Student: The target is a YolD-like family protein from Bacillota: MKEEDRGMKKWAPYKSLIEQGAALNKLRYQKNKIEKPKISNERAEEINSILSFYDNETLAIKYFKDGYLYWIEGKLDKIDPLFKCLEINKHTIAFKDIIEVIKK

The starting nanobody, numbered sequentially along its chain, is: QVKLEESGGGSVQTGGSLRLTCAASGRTFEINTMGWFRQAPGKEREFVSGIILSSGATGYADSVKGRFTISRDNAKNTVDLQMNSLKPEDTAIYYCAAITEPGARMIPENVNYWGQGTQVTVSS

Folding the sequences together gives this model.
């Protein structure tokens, strides 16, 4: 898709400029990825305590996914110690990807 | 394997106190969390209290908070449950429990080792 313009300096059509903008956004997404943060032993112990003694309270969980950090809030639907993951608000989060847990 | 031996059960009147002790032996290095469950006649086994051996972090069922205190002695591989202000509703068989998996919720399905159980009876 393009427009041809005789005798003038050729530059990308408006649609091509939109496609270039989308490509730059993808590059920024990839460029802005971080490594998974390490957590302190103290925080790891706190997370372990909250999971071990979980009594159906609402939690806010900070987790790492594909280079970014996210928060999710809710009650835990499942804690699976064999597969080392939990389920919250229909999301599955591996224990290794948990960065912080706050009781609400 | 891990073996758990309970002691300290018995009968008391309402308002009384008892102290339960659970001694772990065998491959005790495998244990992450120890604690107590109880089962009254006709009811399911329920969580009472637990302690994470490495950190000393504790948890309590709402029905026992403020009355029961769990403590550990890692040198002796023991866990004690001090039960104060006992009520007839506390009457049950108390089981020591050990969980090997970090992060495992203290529910009967996650327990790897059980003690034999000790009867606690609280009369009116």
């Amino acid at each position: 898709m393009k427009e041809e313009d005789r005798g003038m300096k050729k530059w990308a059509p408006y649609k091509s400029l939109i496609e270039q903008g989308a490509a730059l956004n993808k590059l920024r997404y990839q460029k802005n990825k971080i490594e998974k943060p390490k957590i302190s032993n103290e925080r790891a112990e706190e997370i372990n305590s909250i999971l071990s003694f979980y009594d159906n309270e609402t939690l806010a969980i900070k987790y790492f996914k594909d280079g970014y950090l996210y928060w999710i809030e809710g009650k835990l639907d499942k804690i699976d110690p064999l597969f080392k993951c939990l389920e919250i608000n229909k999301h599955t989060i591996a224990f290794k990807d948990i960065i912080e847990v706050i009781k609400k | 394997q891990v073996k758990l031996e309970e002691s300290g059960g018995g009968s008391v009147q309402t308002g009384g106190s008892l102290r339960l002790t659970c001694a772990a032996s065998g491959r005790t290095f495998e244990i992450n969390t120890m604690g107590w469950f109880r089962q009254a006649p006709g009811k399911e086994r329920e969580f009472v209290s637990g302690i994470i051996l490495s950190s000393g972090a504790t948890g309590y069922a709402d029905s026992v908070k403020g009355r029961f205190t769990i403590s550990r002695d890692n040198a002796k591989n023991t866990v004690d449950l001090q039960m104060n202000s006992l009520k007839p509703e506390d009457t049950a068989i108390y089981y020591c429990a050990a969980i090997t998996e970090p992060g495992a919720r203290m529910i009967p399905e996650n327990v790897n080792y059980w003690g034999q159980g000790t009867q606690v009876t609280v009369s009116s």

Tutor: All the structures and binding outcomes we discuss are computed predictions rather than measurements.

Student: What does G to R at position 59, in CDR2, do?

Tutor: The modelled interface deteriorates sharply. The glycine only grazes target F53, whereas arginine lies against it, hydrogen-bonds to its backbone and forms a salt bridge with target D55. New hydrogen bonds appear elsewhere too, but the binder's framework residue F47 loses its contact with F53. The added contacts don't explain the result, though a long side chain here may disturb how F53 is seated. The starting design remains the incumbent.

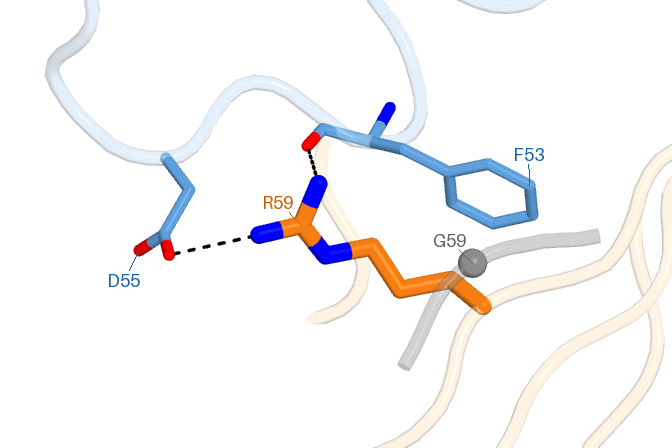
G to R at position 59 beside target F53 and D55, with the old side chain in gray, the new one in orange and target residues in blue. Dashes in these pictures mark polar contacts in a single prediction; only those that persist from model to model count as bonds in the text.

Student: What about T to Y at position 33, in CDR1, with G to A at position 50, in CDR2?

Tutor: The pair is predicted to impair binding severely. In the incumbent, T33 rests against target F53 and G50 just brushes it, but the variant cannot be placed reliably on the target. Both swaps add bulk near the same ring, so crowding is plausible, though neither can be blamed individually.

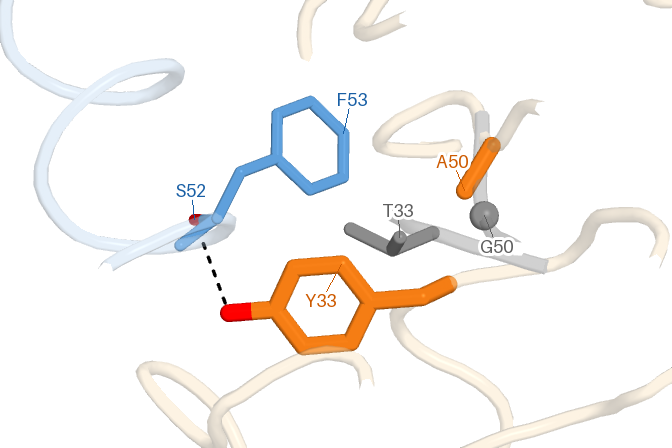
T to Y at position 33 and G to A at position 50, with target S52 and F53.

Student: And I to T at position 52, in CDR2?

Tutor: The predicted effect is neutral. Isoleucine touches target N48, S49 and F53, while the smaller, more polar threonine keeps only F53. That suggests the contacts with N48 and S49 contribute little. The incumbent keeps I52.

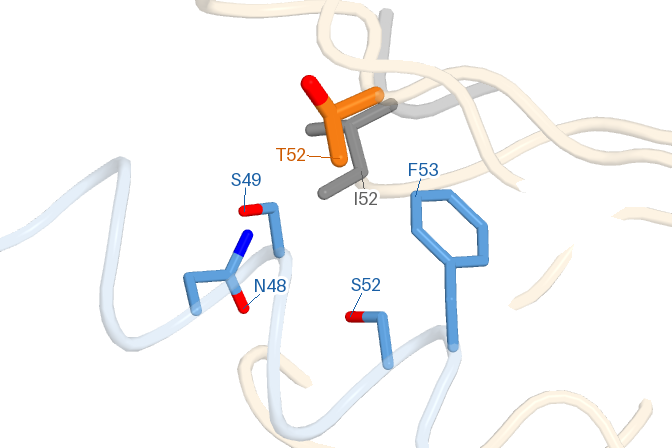
I to T at position 52, with target N48, S49, S52 and F53.

Student: How does I to K at position 51, next door, fare?

Tutor: The modelled interface is essentially unchanged. Both residues only skim target F53, so the new charge probably sits outside the binding surface. I51 stays.

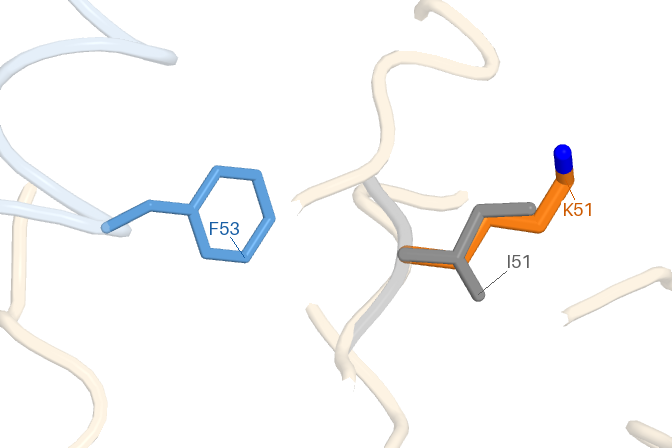
I to K at position 51, with target F53.

Student: What comes of F to D at position 29 with N to R at position 32, both in CDR1?

Tutor: Together they are predicted to boost binding, and this design becomes the incumbent. Position 29 makes no lasting target contact before or after, and the faint touch of N32 on target N48 disappears with arginine. The contacts therefore don't explain the gain, and we cannot say which swap is responsible.

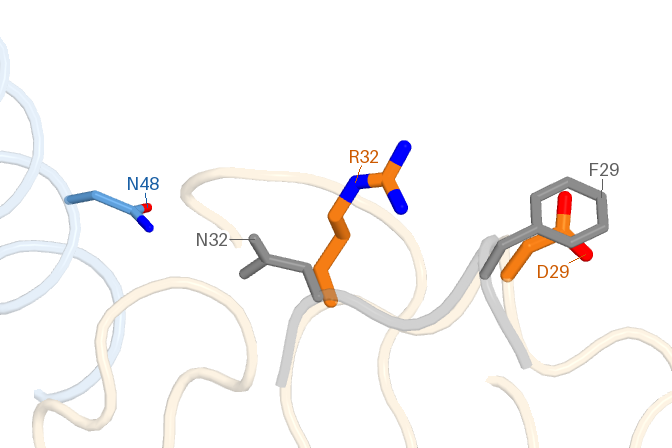
F to D at position 29 and N to R at position 32, with target N48.

Student: What happens with G to W at position 50?

Tutor: The predicted effect is strongly negative. Glycine lies at the edge of target F53, and with tryptophan there, no dependable binding arrangement emerges. This swap comes alone, so position 50 itself is sensitive, probably because a large ring takes up space that F53 needs.

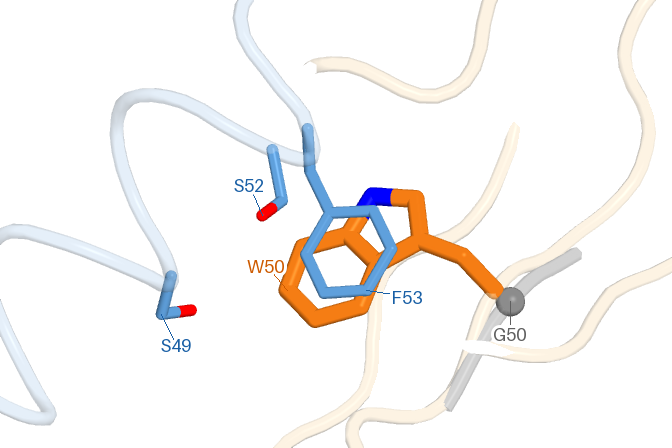
G to W at position 50, laid onto the earlier design's pose, with target S49, S52 and F53.

Student: And G to F at position 59?

Tutor: It is predicted to diminish binding greatly. An aromatic ring might seem a natural partner for target F53, which the glycine hardly reaches, yet the position of the nanobody becomes uncertain. Since arginine also does badly here, size looks more important than chemistry. G59 is retained.

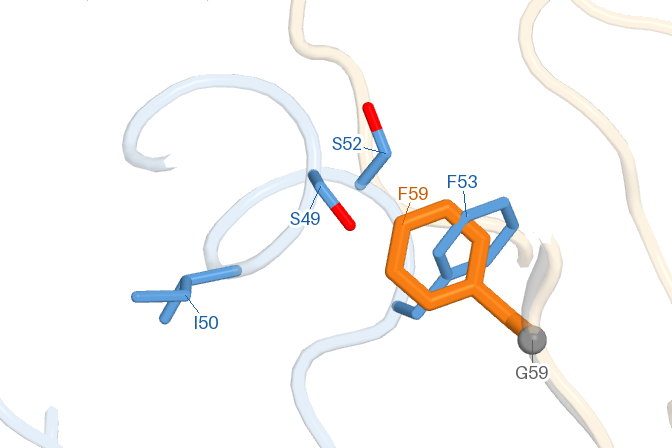
G to F at position 59, laid onto the earlier design's pose, with target S49, I50, S52 and F53.

Student: What does R to L at position 105, in CDR3, bring?

Tutor: The modelled interface deteriorates badly. Arginine lies along target Y54 and I79 and donates a hydrogen bond to the backbone of Y54. Leucine is shorter and has no polar tip to do that, which may be why the variant finds no convincing placement. The incumbent keeps R105.

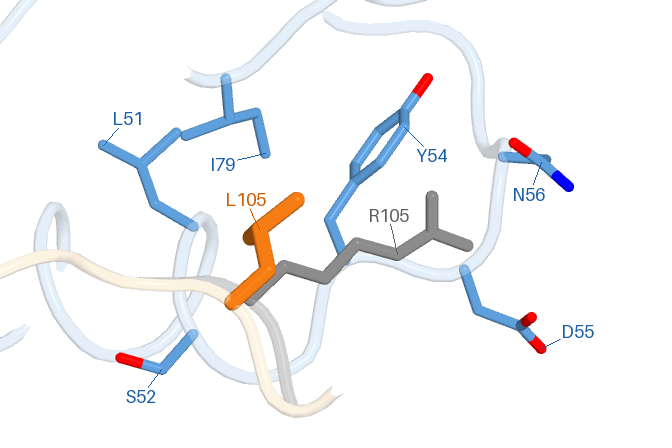
R to L at position 105, laid onto the earlier design's pose, with target L51, S52, Y54, D55, N56 and I79.

Student: How about M to Y at position 106, also in CDR3?

Tutor: This is predicted to impair binding, though less drastically. Tyrosine preserves both the backbone-to-backbone hydrogen bond with target S52 and the contact with F53. Elsewhere, binder G103 loses its backbone hydrogen bond to target N48, and binder D62 is no longer near the like charge of target D55. Perhaps the rigid ring shifts the loop where flexible methionine fits easily. M106 stays.

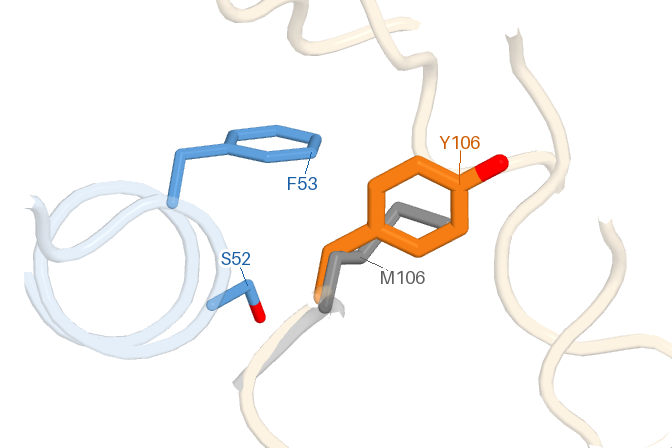
M to Y at position 106, with target S52 and F53.

Student: What is the effect of E to L at position 101, in the same loop?

Tutor: The modelled interface improves, giving a new incumbent. The glutamate forms a salt bridge with target K84 in the starting design, but by this stage it only grazes K84, P81 and L82. Leucine settles against P81, and a hydrophobic side chain probably suits that nonpolar ring better than a loosely paired charge does. The gain comes even though binder T33 loses its contact with target F53.

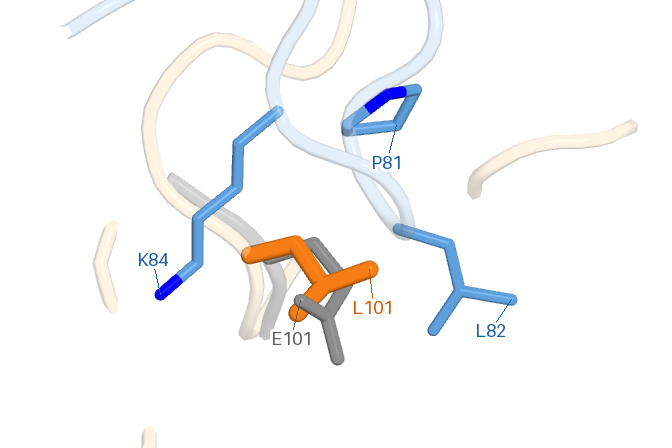
E to L at position 101, with target P81, L82 and K84.

Student: What about G to E at position 59 with P to L at position 102, in CDR3?

Tutor: The predicted effect is heavily negative, so neither swap is kept. Glutamate presses against target F53, and binder F47 loses that contact, just as with arginine at 59. Leucine at 102, like proline, only brushes target N48, P81 and F95, while binder L101 gains a contact with target L82. The earlier designs make position 59 the likelier cause, but this pair cannot prove it.

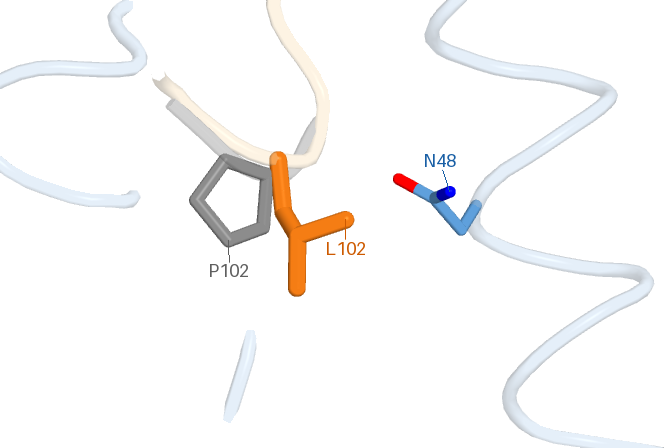
P to L at position 102, with target N48.

Student: And P to F at position 102 by itself?

Tutor: It is predicted to improve binding and takes over as the incumbent. Where proline makes only glancing contacts, phenylalanine nestles against target A44, I47, N48 and F95. The ring seems large enough to cover this mostly hydrophobic, helical patch, which neither proline nor leucine fully reaches. Binder S54 also gains a hydrogen bond to target E45.

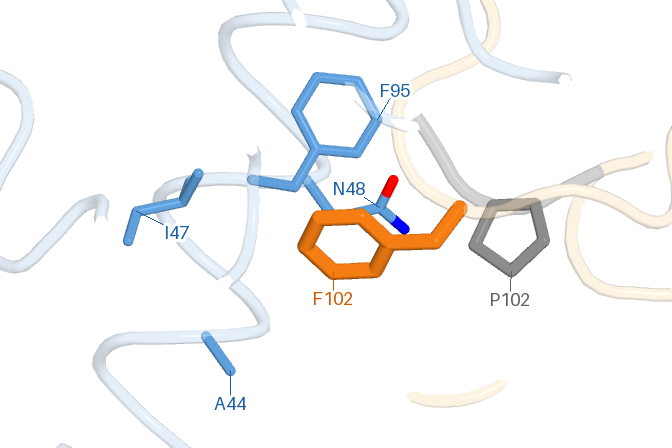
P to F at position 102, with target A44, I47, N48 and F95.

Student: How does G to R at position 50 with G to N at position 103, in CDR3, turn out?

Tutor: The modelled interface deteriorates greatly. In the incumbent, G50 borders target F53 and the backbone of G103 hydrogen-bonds to target N48, but the variant has no trustworthy docked position. Arginine may crowd F53, as tryptophan seems to, or asparagine may obstruct the close approach of CDR3. The two effects cannot be separated, and both glycines stay.

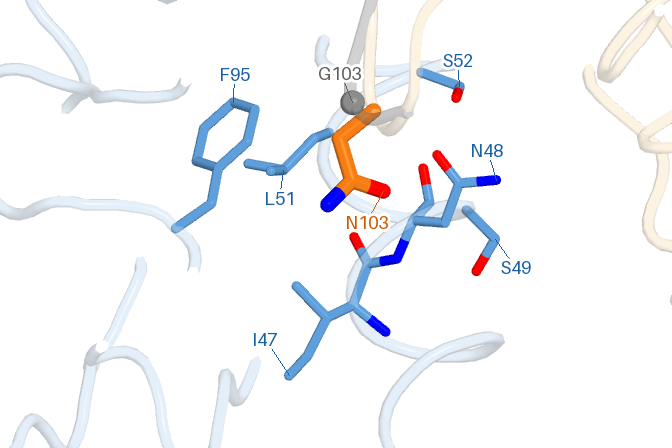
G to N at position 103, laid onto the earlier design's pose, with target I47, N48, S49, L51, S52 and F95.

Student: What does R to I at position 105 do?

Tutor: It is predicted to diminish binding sharply. Isoleucine still touches target Y54, but loses the hydrogen bond to its backbone and the contact with I79. Taken with the leucine result, this suggests that hydrophobic bulk cannot replace the reach and polar tip of arginine.

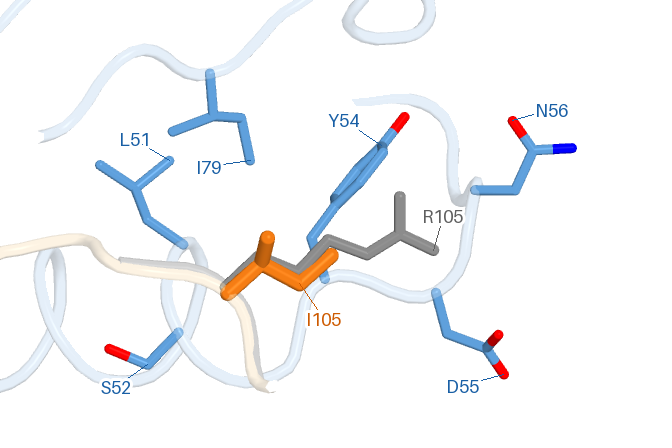
R to I at position 105, with target L51, S52, Y54, D55, N56 and I79.

Student: And F to Y at position 102?

Tutor: The modelled interface holds about level. Tyrosine keeps the contacts with target A44, N48 and F95 and adds a hydrogen bond to the backbone of A44, but gives up I47. These changes may cancel, with the aromatic ring doing most of the work in either case. F102 remains.

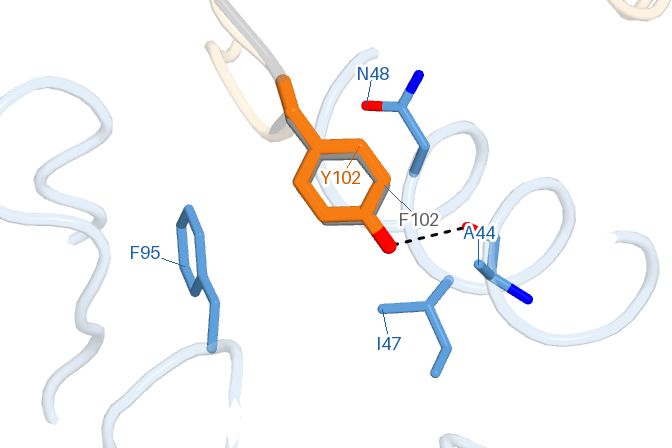
F to Y at position 102, with target A44, I47, N48 and F95.

Student: What about I to V at position 51?

Tutor: Predicted binding hardly moves. Valine is a carbon smaller and grazes target F53 just as isoleucine does, so the incumbent stands.

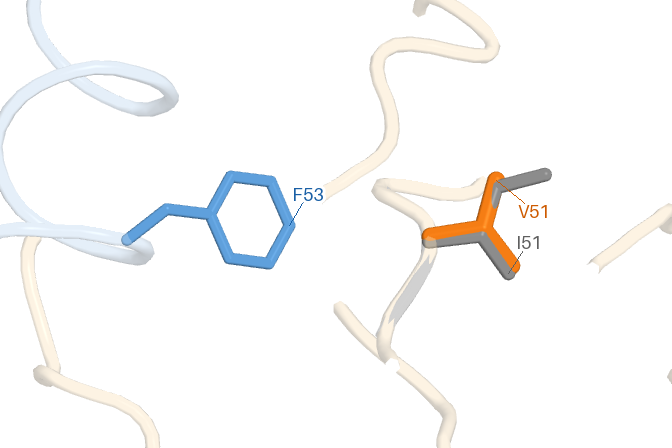
I to V at position 51, with target F53.

Student: And I to L at position 51?

Tutor: The predicted effect is negligible, and I51 stays. Leucine also just skims target F53, and a new contact between binder L101 and target L82 brings no evident benefit. With lysine and valine tolerated too, this side chain appears to matter little at the interface.

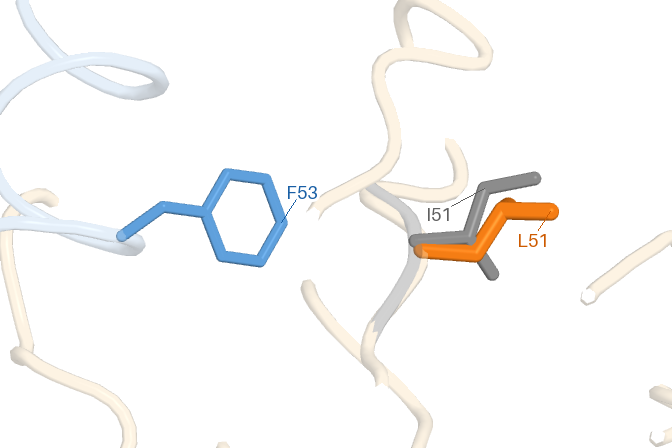
I to L at position 51, with target F53.

Student: Which design is best overall?

Tutor: The one carrying F to D at position 29, N to R at position 32, E to L at position 101 and P to F at position 102. It is predicted to bind far better than the start, and its interface is modelled with confidence: QVKLEESGGGSVQTGGSLRLTCAASGRTDEIRTMGWFRQAPGKEREFVSGIILSSGATGYADSVKGRFTISRDNAKNTVDLQMNSLKPEDTAIYYCAAITLFGARMIPENVNYWGQGTQVTVSS

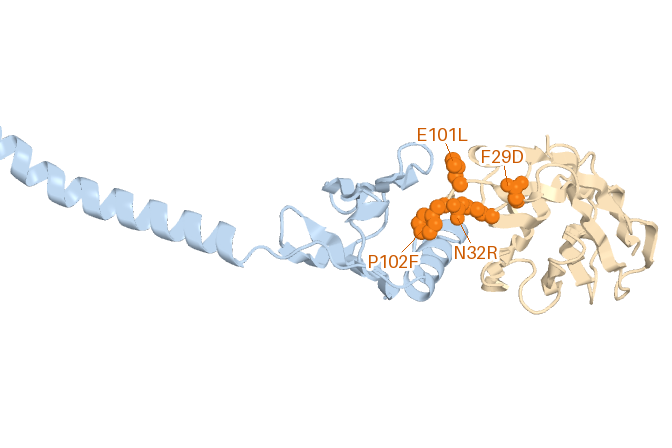
The whole final complex, with the target in pale blue, the binder in pale orange and the side chains that differ from the start as orange spheres.

Student: So what does this target want from a binder?

Tutor: The predictions favor a binder that surrounds target F53 without crowding it. Binder F47, I52 and M106 lie against that ring, with methionine preferred to tyrosine at 106 and threonine tolerated at 52. Glycine is favored at 50 and 59, while 51 accepts varied side chains. Nearby, binder S54 and S55 meet target E45.

CDR3 carries much of the rest. The predictions favor leucine at 101 against target P81, an aromatic ring at 102 over the patch around target A44 and F95, and arginine at 105 to reach target I79 and the backbone of Y54. They also favor preserving the backbone hydrogen bonds from binder G103 and M106 to target N48 and S52. The CDR1 pair D29 and R32 is worth keeping, although its predicted benefit is unexplained.

What they argue against is added bulk at 50 or 59, even when it offers a salt bridge, and a shorter, purely hydrophobic side chain at 105.